Designing a nanobody against a Devosia DUF2188 protein

The chemical problem here is how to cover a patch of beta strands and loops where aromatic and aliphatic side chains sit among charged ones. A binder has to bury the greasy parts while leaving the polar groups with either a partner or access to water. The target is a DUF2188 domain-containing protein from Devosia, possibly just one domain of it, and the binder is a 118-residue nanobody. The structures are all modeled, so read every effect on binding as a prediction, not a measurement.

Target: MKTCWFIVIESMGSWWVDCEGKAYGPFEDRDEAQSQARRIAMTYGDGGRRSEVFAPTDQGSHRLIWKGPLPTTSEP

Starting nanobody: QVKLEESGGGLVQAGGSLRLSCAASGRPFSRLDLGWFRQTPGKERELVAAISADDGDTHYADSVKGRFTISRDNAKSTVYLQMNSLKPEDTAVYYCAAADREVGRLYWGPGTQVTVSS

This is the structural model for those sequences.
């Protein structure tokens, strides 16, 4: 498991970010949810997994809007 | 474009098992990262399980660890979710998802209903 999907989702008039089954939110609009998804994804985990952020398109799919660096082994 | 079609949903009693299938077409299957999400009424869609294209690594939501198994069969262009020890709280519409990093898109299937009765 070398990646972590951050999925920007609209539900019940609010915006959310799902990561590994955990919901972050609510956010009032898509731009805020996308900004927060990137912020959380940049700091997520111990650096052992690459984060990718997907946001919805008008056609029902999601588009990759950000991907983090390839995972590296943390060594002090 | 990736087209996804789920099957295998239905009604099952608590403690039972069910196997979902999702056939993919439109892009080379071996390059796709695959996942299963679920959604209950009044809640946001959540990840259940994912399997990587690169090395077949898997990840599971805490609520299903030890009970559900994701697998893929590249020869059949199909991803599976084996669901064991089902509970009423597993009742949801289950969605197949496929991510193609070459085009930067994540695609969804139309979903299949799973209902677990006590």
């Amino acid at each position: 498991m070398k990646t972590c999907w951050f999925i920007v989702i609209e539900s019940m008039g609010s915006w959310w970010v799902d990561c590994e089954g955990k919901a972050y939110g609510p956010f009032e609009d898509r731009d805020e949810a996308q900004s927060q998804a990137r912020r959380i994804a940049m700091t997520y985990g111990d650096g052992g997994r690459r984060s990718e952020v997907f946001a919805p398109t008008d056609q029902g799919s999601h588009r990759l809007i950000w991907k983090g660096p390839l995972p590296t082994t943390s060594e002090p | 474009q990736v087209k996804l079609e789920e099957s295998g949903g239905g009604l099952v009693q608590a403690g039972g098992s069910l196997r979902l299938s999702c056939a993919a077409s439109g892009r080379p299957f071996s390059r796709l990262d695959l996942g299963w999400f679920r959604q209950t009424p009044g809640k946001e869609r959540e990840l259940v399980a994912a399997i990587s294209a690169d090395d077949g690594d898997t990840h599971y939501a805490d609520s299903v660890k030890g009970r559900f198994t994701i697998s893929r069969d590249n020869a059949k262009s199909t991803v599976y979710l084996q669901m064991n020890s089902l509970k009423p709280e597993d009742t949801a519409v289950y969605y197949c998802a496929a991510a193609d990093r070459e085009v930067g898109r994540l695609y969804w299937g139309p979903g299949t209903q799973v209902t677990v009765s006590s």

Numbering runs sequentially along each chain, with no antibody scheme. At the start, the nanobody's CDR3 and framework lie against target W5, I7, F54 and H62, CDR3 forms backbone hydrogen bonds to target H62 and L64, and CDR2 meets the target's N-terminus. Each round mutates the best design so far, the incumbent, and is judged against it. All mutations are in the nanobody.

Round 1. T58V, in CDR2, is expected to leave affinity about the same. Threonine only grazes target M1, while the valine version makes a backbone hydrogen bond to target K2. That bond does not use the new side chain and brings no evident gain, so the starting design remains the incumbent.

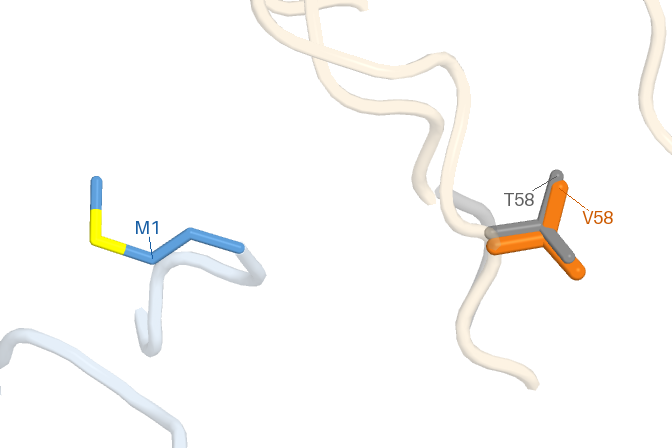
T58V near target M1, with the old side chain in gray, the new one in orange and target residues in blue. The close-ups each come from a single predicted structure, whose polar contacts are dashed; the text counts only contacts that most of the models share.

Round 2. L106I, in CDR3, is expected to reduce affinity. Leucine rests against target W5 and F54 while its backbone hydrogen-bonds to that of target H62. The isoleucine version yields no reliable pose, so there are no new contacts to compare. Branching closer to the backbone may fit poorly in these particular surroundings, but that is a guess. Leucine stays.

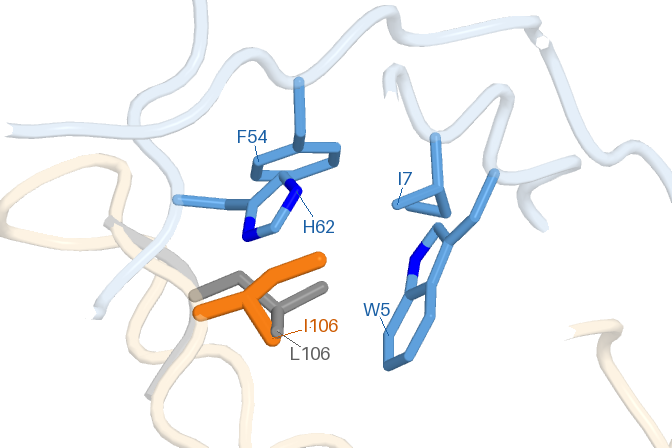
L106I with target W5, I7, F54 and H62.

Round 3. With Y107R in CDR3, predicted affinity is essentially unchanged. Tyrosine hardly reaches target S61, whereas arginine lies against it, and nanobody R45 picks up contact with target I9. The extra contact does not translate into an advantage, and the mutation is not kept.

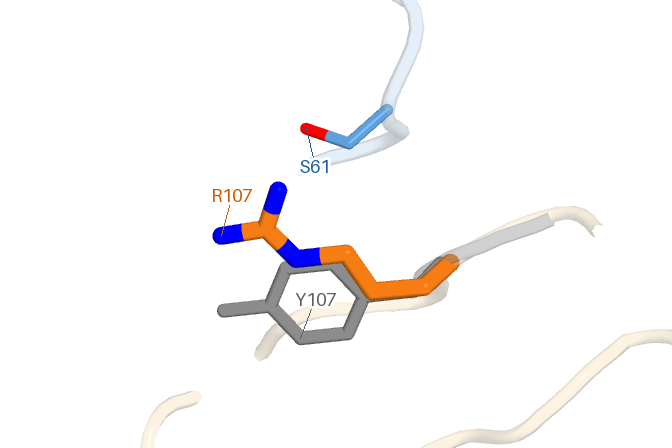
Y107R beside target S61.

Round 4. G104D, also in CDR3, is expected to enhance affinity. Glycine offers only a backbone hydrogen bond to the backbone of target L64. Aspartate preserves it and also packs against that leucine. No salt bridge appears, so the benefit may come from a small side chain that adds contact and makes the loop less floppy. This becomes the incumbent.

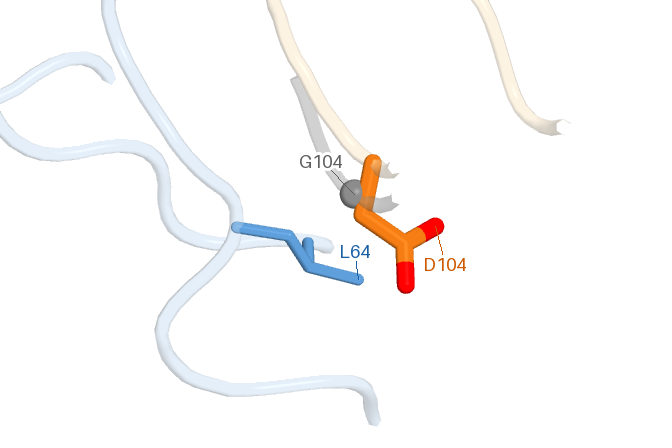
G104D next to target L64.

Round 5. At the same position, D104M is expected to reduce affinity. Methionine has the same backbone bond and the same packing partner, target L64, so the contacts do not explain the loss. A short, polar side chain may simply suit this spot better than a long, flexible, greasy one. D104 stays.

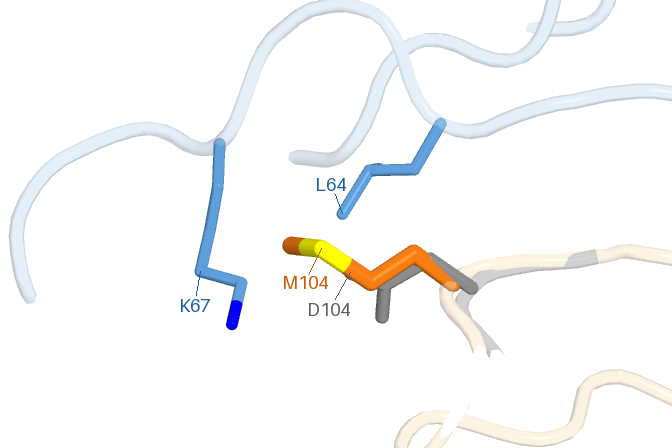
D104M with target L64 and K67.

Round 6. L106A is expected to reduce affinity sharply. Alanine removes most of the side chain that lies on target W5 and F54, and the complex no longer settles into a dependable pose. A methyl group probably leaves too much of this aromatic surface uncovered. The incumbent keeps its leucine.

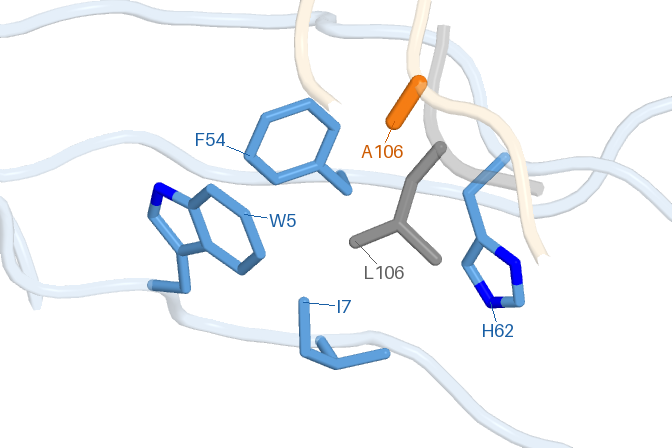
L106A with target W5, I7, F54 and H62.

Round 7. Y107R, now on the design carrying D104, again leaves expected affinity about level. Here tyrosine already rests against target S61, and arginine does likewise. Such different side chains being interchangeable suggests that the position asks for little specific chemistry. Y107 is retained.

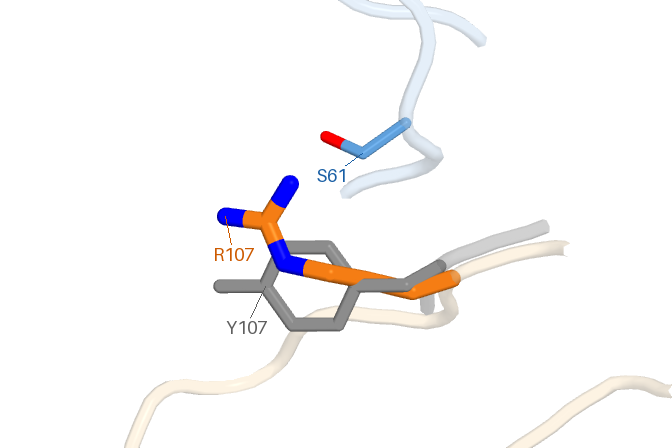
Y107R and target S61, in the design carrying D104.

Round 8. The CDR1 mutation G35P is expected to reduce affinity. Proline makes real contact with target W5, which glycine only brushes, but nanobody F37 and L106 both lose their hold on that tryptophan. L106 gains contact with target H62, apparently without making up the difference. The proline ring may displace better packing or strain the backbone, and it is discarded.

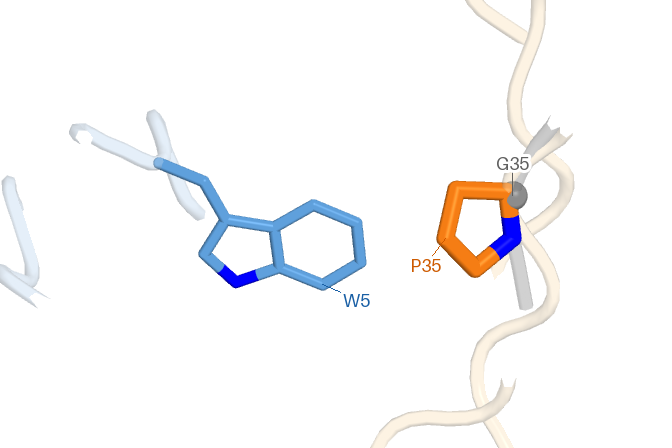
G35P beside target W5.

Round 9. A99L, in CDR3, is expected to enhance affinity. Alanine reaches only target W5, while leucine spans both W5 and F54. Nanobody L106 adjusts, giving up target F54 and gaining H62. A larger hydrocarbon side chain plausibly fills the space over these aromatic rings more completely, and L99 goes into the incumbent.

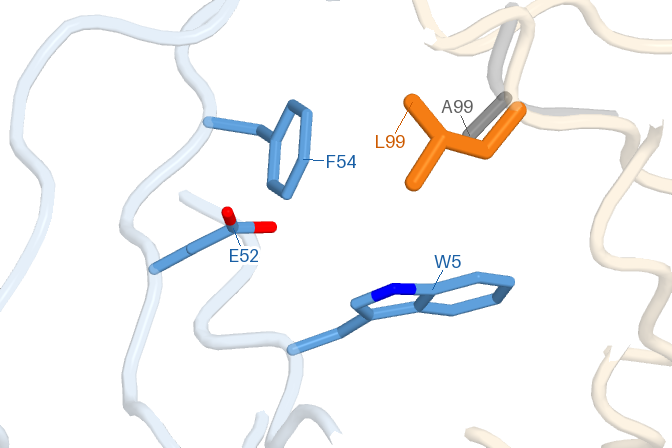
A99L with target W5, E52 and F54.

Round 10. For L99N, the expectation is reduced affinity. Asparagine still touches target W5 and F54. In addition, nanobody R105 gains a hydrogen bond to target S61, and L106 regains target F54. Since asparagine is close to leucine in shape, the likely cost is chemical: its amide gives up water to sit against rings that offer little in return. L99 stays.

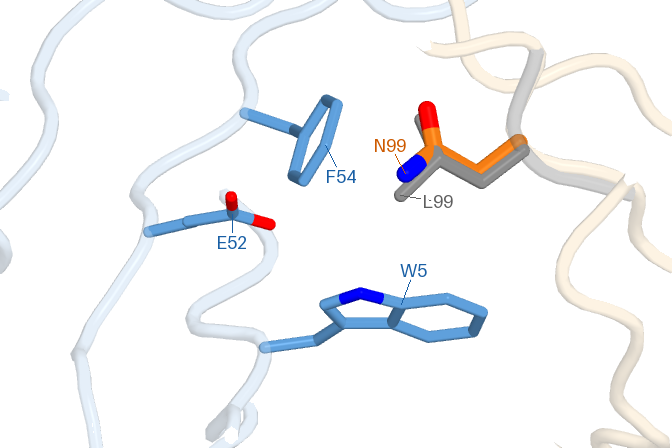
L99N with target W5, E52 and F54.

Round 11. R105T, in CDR3, is expected to enhance affinity. Arginine hydrogen-bonds to target Q59 but puts a positive charge near target R63. Threonine removes that like-charge pairing and hydrogen-bonds to R63 instead. Elsewhere, nanobody L106 recovers contact with target F54, and nanobody K43 loses a backbone hydrogen bond to target S11. Relieving repulsion with a compact polar residue is a reasonable explanation, and the mutation is carried forward.

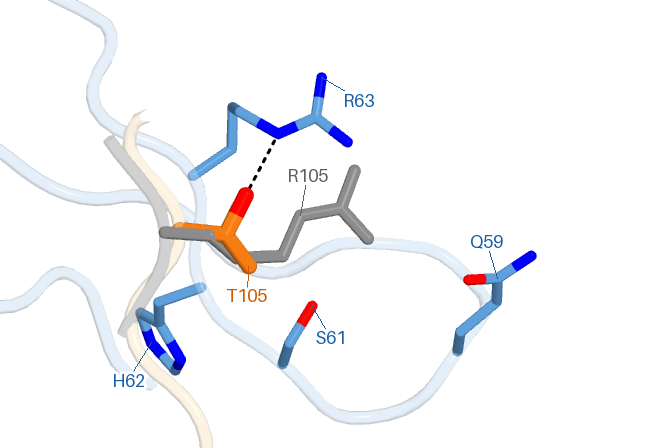
R105T with target Q59, S61, H62 and R63.

Round 12. Following that with T105Y is expected to reduce affinity. Tyrosine lies against target T57 and R63 but lacks threonine's hydrogen bond to R63. It is uncharged too, so neutrality alone does not seem sufficient, and a small polar group probably fits here better than a bulky ring. T105 stays.

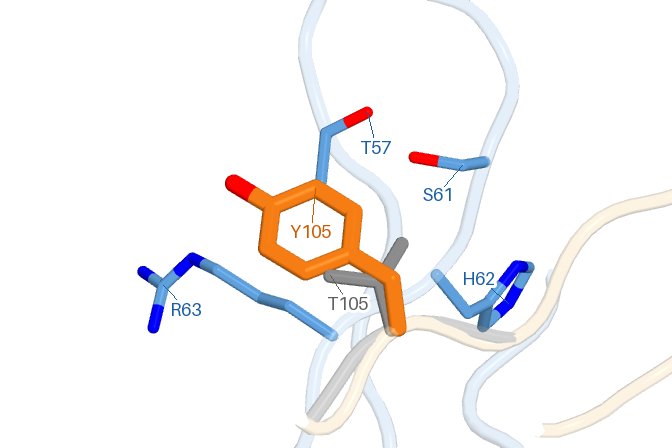
T105Y with target T57, S61, H62 and R63.

Round 13. L106I, on the current incumbent, is expected to make little difference to affinity. Isoleucine keeps the packing on target W5 and F54 and the backbone bond to H62, though not leucine's packing on H62. Nanobody K43 regains its bond to target S11, while nanobody D33 loses contact with target W5 and T105 loses its bond to target R63. The contrast with round 2 suggests that the mutations adopted since then make the interface more forgiving. With nothing gained, leucine remains.

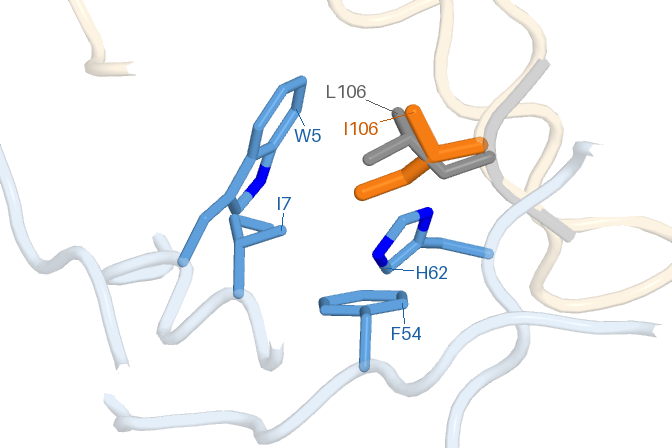
L106I with target W5, I7, F54 and H62, in the design carrying L99, D104 and T105.

Round 14. No real change in affinity is expected from V103E in CDR3. Valine and glutamate alike only skim target R63, so the new negative charge finds no salt bridge. Nanobody L106 also slips off target F54. Position 103 looks too peripheral to exploit the arginine, and the mutation is dropped.

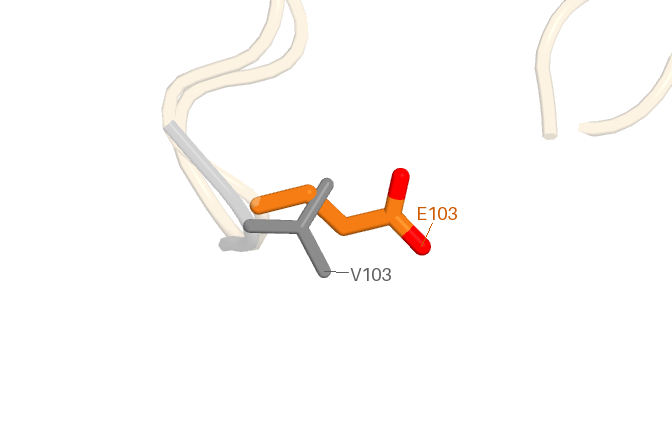
V103E, with no target residue near enough to be drawn.

Round 15. S52G+A53S+D57N+T58N, all in CDR2, is expected to enhance affinity. The clearest contact change is at 57. Aspartate packs on target M1, hydrogen-bonds to its backbone and forms a salt bridge with target K2, whereas asparagine makes just a backbone-to-backbone bond with M1. Position 52 grazes M1 before and after, and 53 and 58 have no consistent target contact in either form. Nanobody K43 regains its bond to target S11, but T105 loses its bond to target R63 and L106 its contact with target F54. These contacts do not account for the gain. A more comfortable loop shape is possible, though no single mutation can be credited. The whole set enters the incumbent.

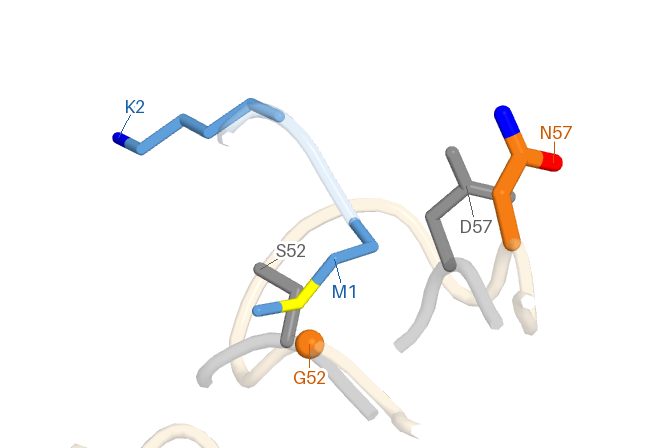
D57N and S52G near target M1 and K2.

Round 16. A large reduction in affinity is expected from L106Y. In this incumbent, leucine sits against target W5 and H62 and keeps its backbone bond to H62. With tyrosine, no trustworthy pose emerges. Taken with the alanine and isoleucine results, this suggests a space sized for a medium aliphatic side chain, where a rigid ring with a hydroxyl does not fit. L106 stays.

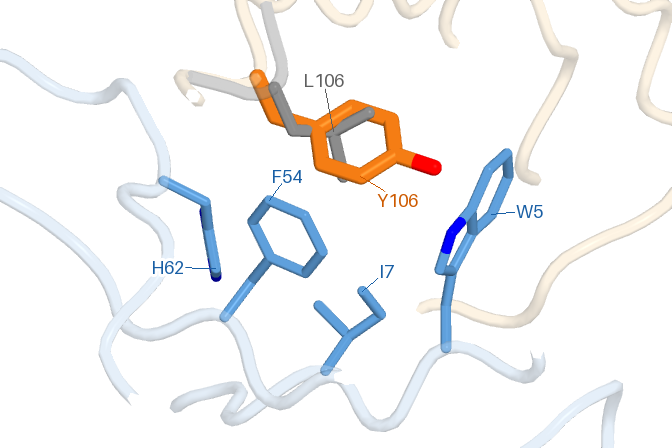
L106Y with target W5, I7, F54 and H62.

Round 17. H59N, in CDR2, is expected to enhance affinity. Histidine rests on target E20 and hydrogen-bonds to it. Asparagine instead bonds to the backbone of target T3 and to target R49, while nanobody D33 loses a contact with target M1. An amide can both donate and accept hydrogen bonds, which seems well matched to this polar spot. The mutation is adopted.

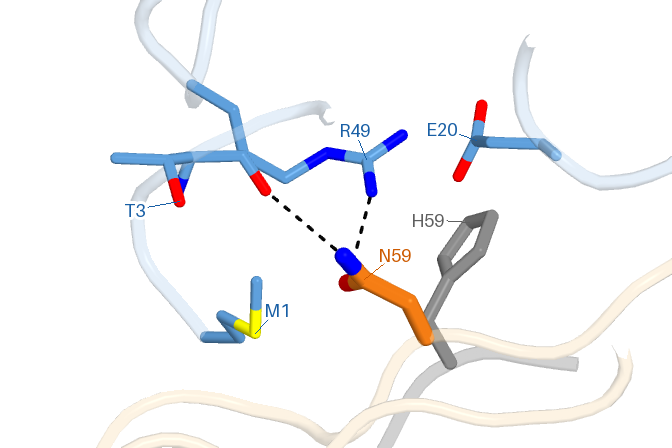
H59N with target M1, T3, E20 and R49.

Round 18. L99F leaves expected affinity roughly where it is. Phenylalanine covers target W5 and F54, as leucine does, and extends to target L64. Nanobody D54 and N59 also gain contact with target M1, and L106 with target F54. Despite the wider contact there is no clear benefit, perhaps because leucine already supplies enough hydrophobic bulk. L99 is kept.

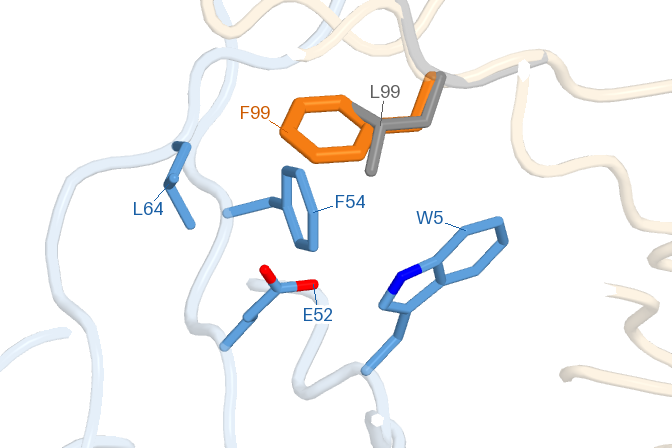
L99F with target W5, E52, F54 and L64.

The best design overall is the incumbent from round 17, carrying S52G+A53S+D57N+T58N+H59N+A99L+G104D+R105T. It is expected to bind far more strongly than the starting nanobody, and its interface is modeled with confidence.

Final nanobody: QVKLEESGGGLVQAGGSLRLSCAASGRPFSRLDLGWFRQTPGKERELVAAIGSDDGNNNYADSVKGRFTISRDNAKSTVYLQMNSLKPEDTAVYYCAALDREVDTLYWGPGTQVTVSS

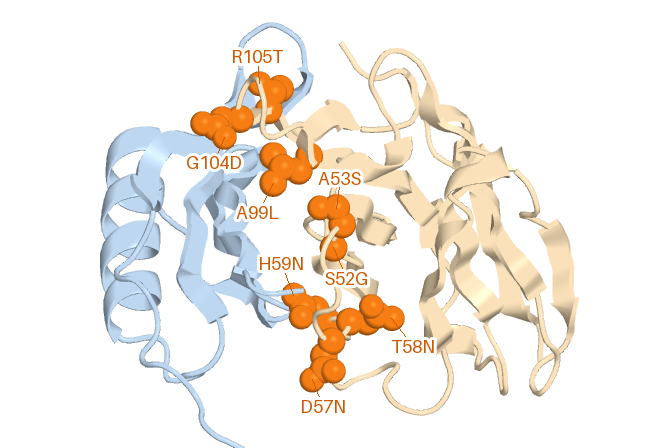
The whole final complex, with the target in pale blue, the nanobody in pale orange and side chains that differ from the start as orange spheres.

So what does this target want? The predictions favor hydrophobic cover for target W5 and its neighbors I7 and F54, supplied mainly by nanobody F37, L99 and L106. Position 99 does best with a substantial nonpolar side chain, leucine or phenylalanine. Position 106 is the most demanding of those tested: leucine is the dependable choice, and isoleucine is tolerated only in the later design.

Around that core, the predictions favor keeping the backbone bonds from nanobody 104 and 106 to target L64 and H62, with compact polar side chains nearby: aspartate at 104 and threonine at 105. In CDR2 they favor asparagine at 59, facing target T3 and R49, and the round 15 mutations as a group, with backbone bonds to target M1. Nanobody W108 against target H62 and the salt bridge from nanobody R101 to target E52 also feature in the final model, though neither position is tested.

The choices the predictions disfavor are alanine or tyrosine at 106, alanine or asparagine at 99, proline at 35, glycine or methionine at 104, and a positive charge or bulky ring at 105 beside target R63. The mutations tried at 103 and 107, and T58V alone, make little difference. Added contacts do not reliably improve predicted affinity here, so judge a side chain by how well its size and polarity match its surroundings.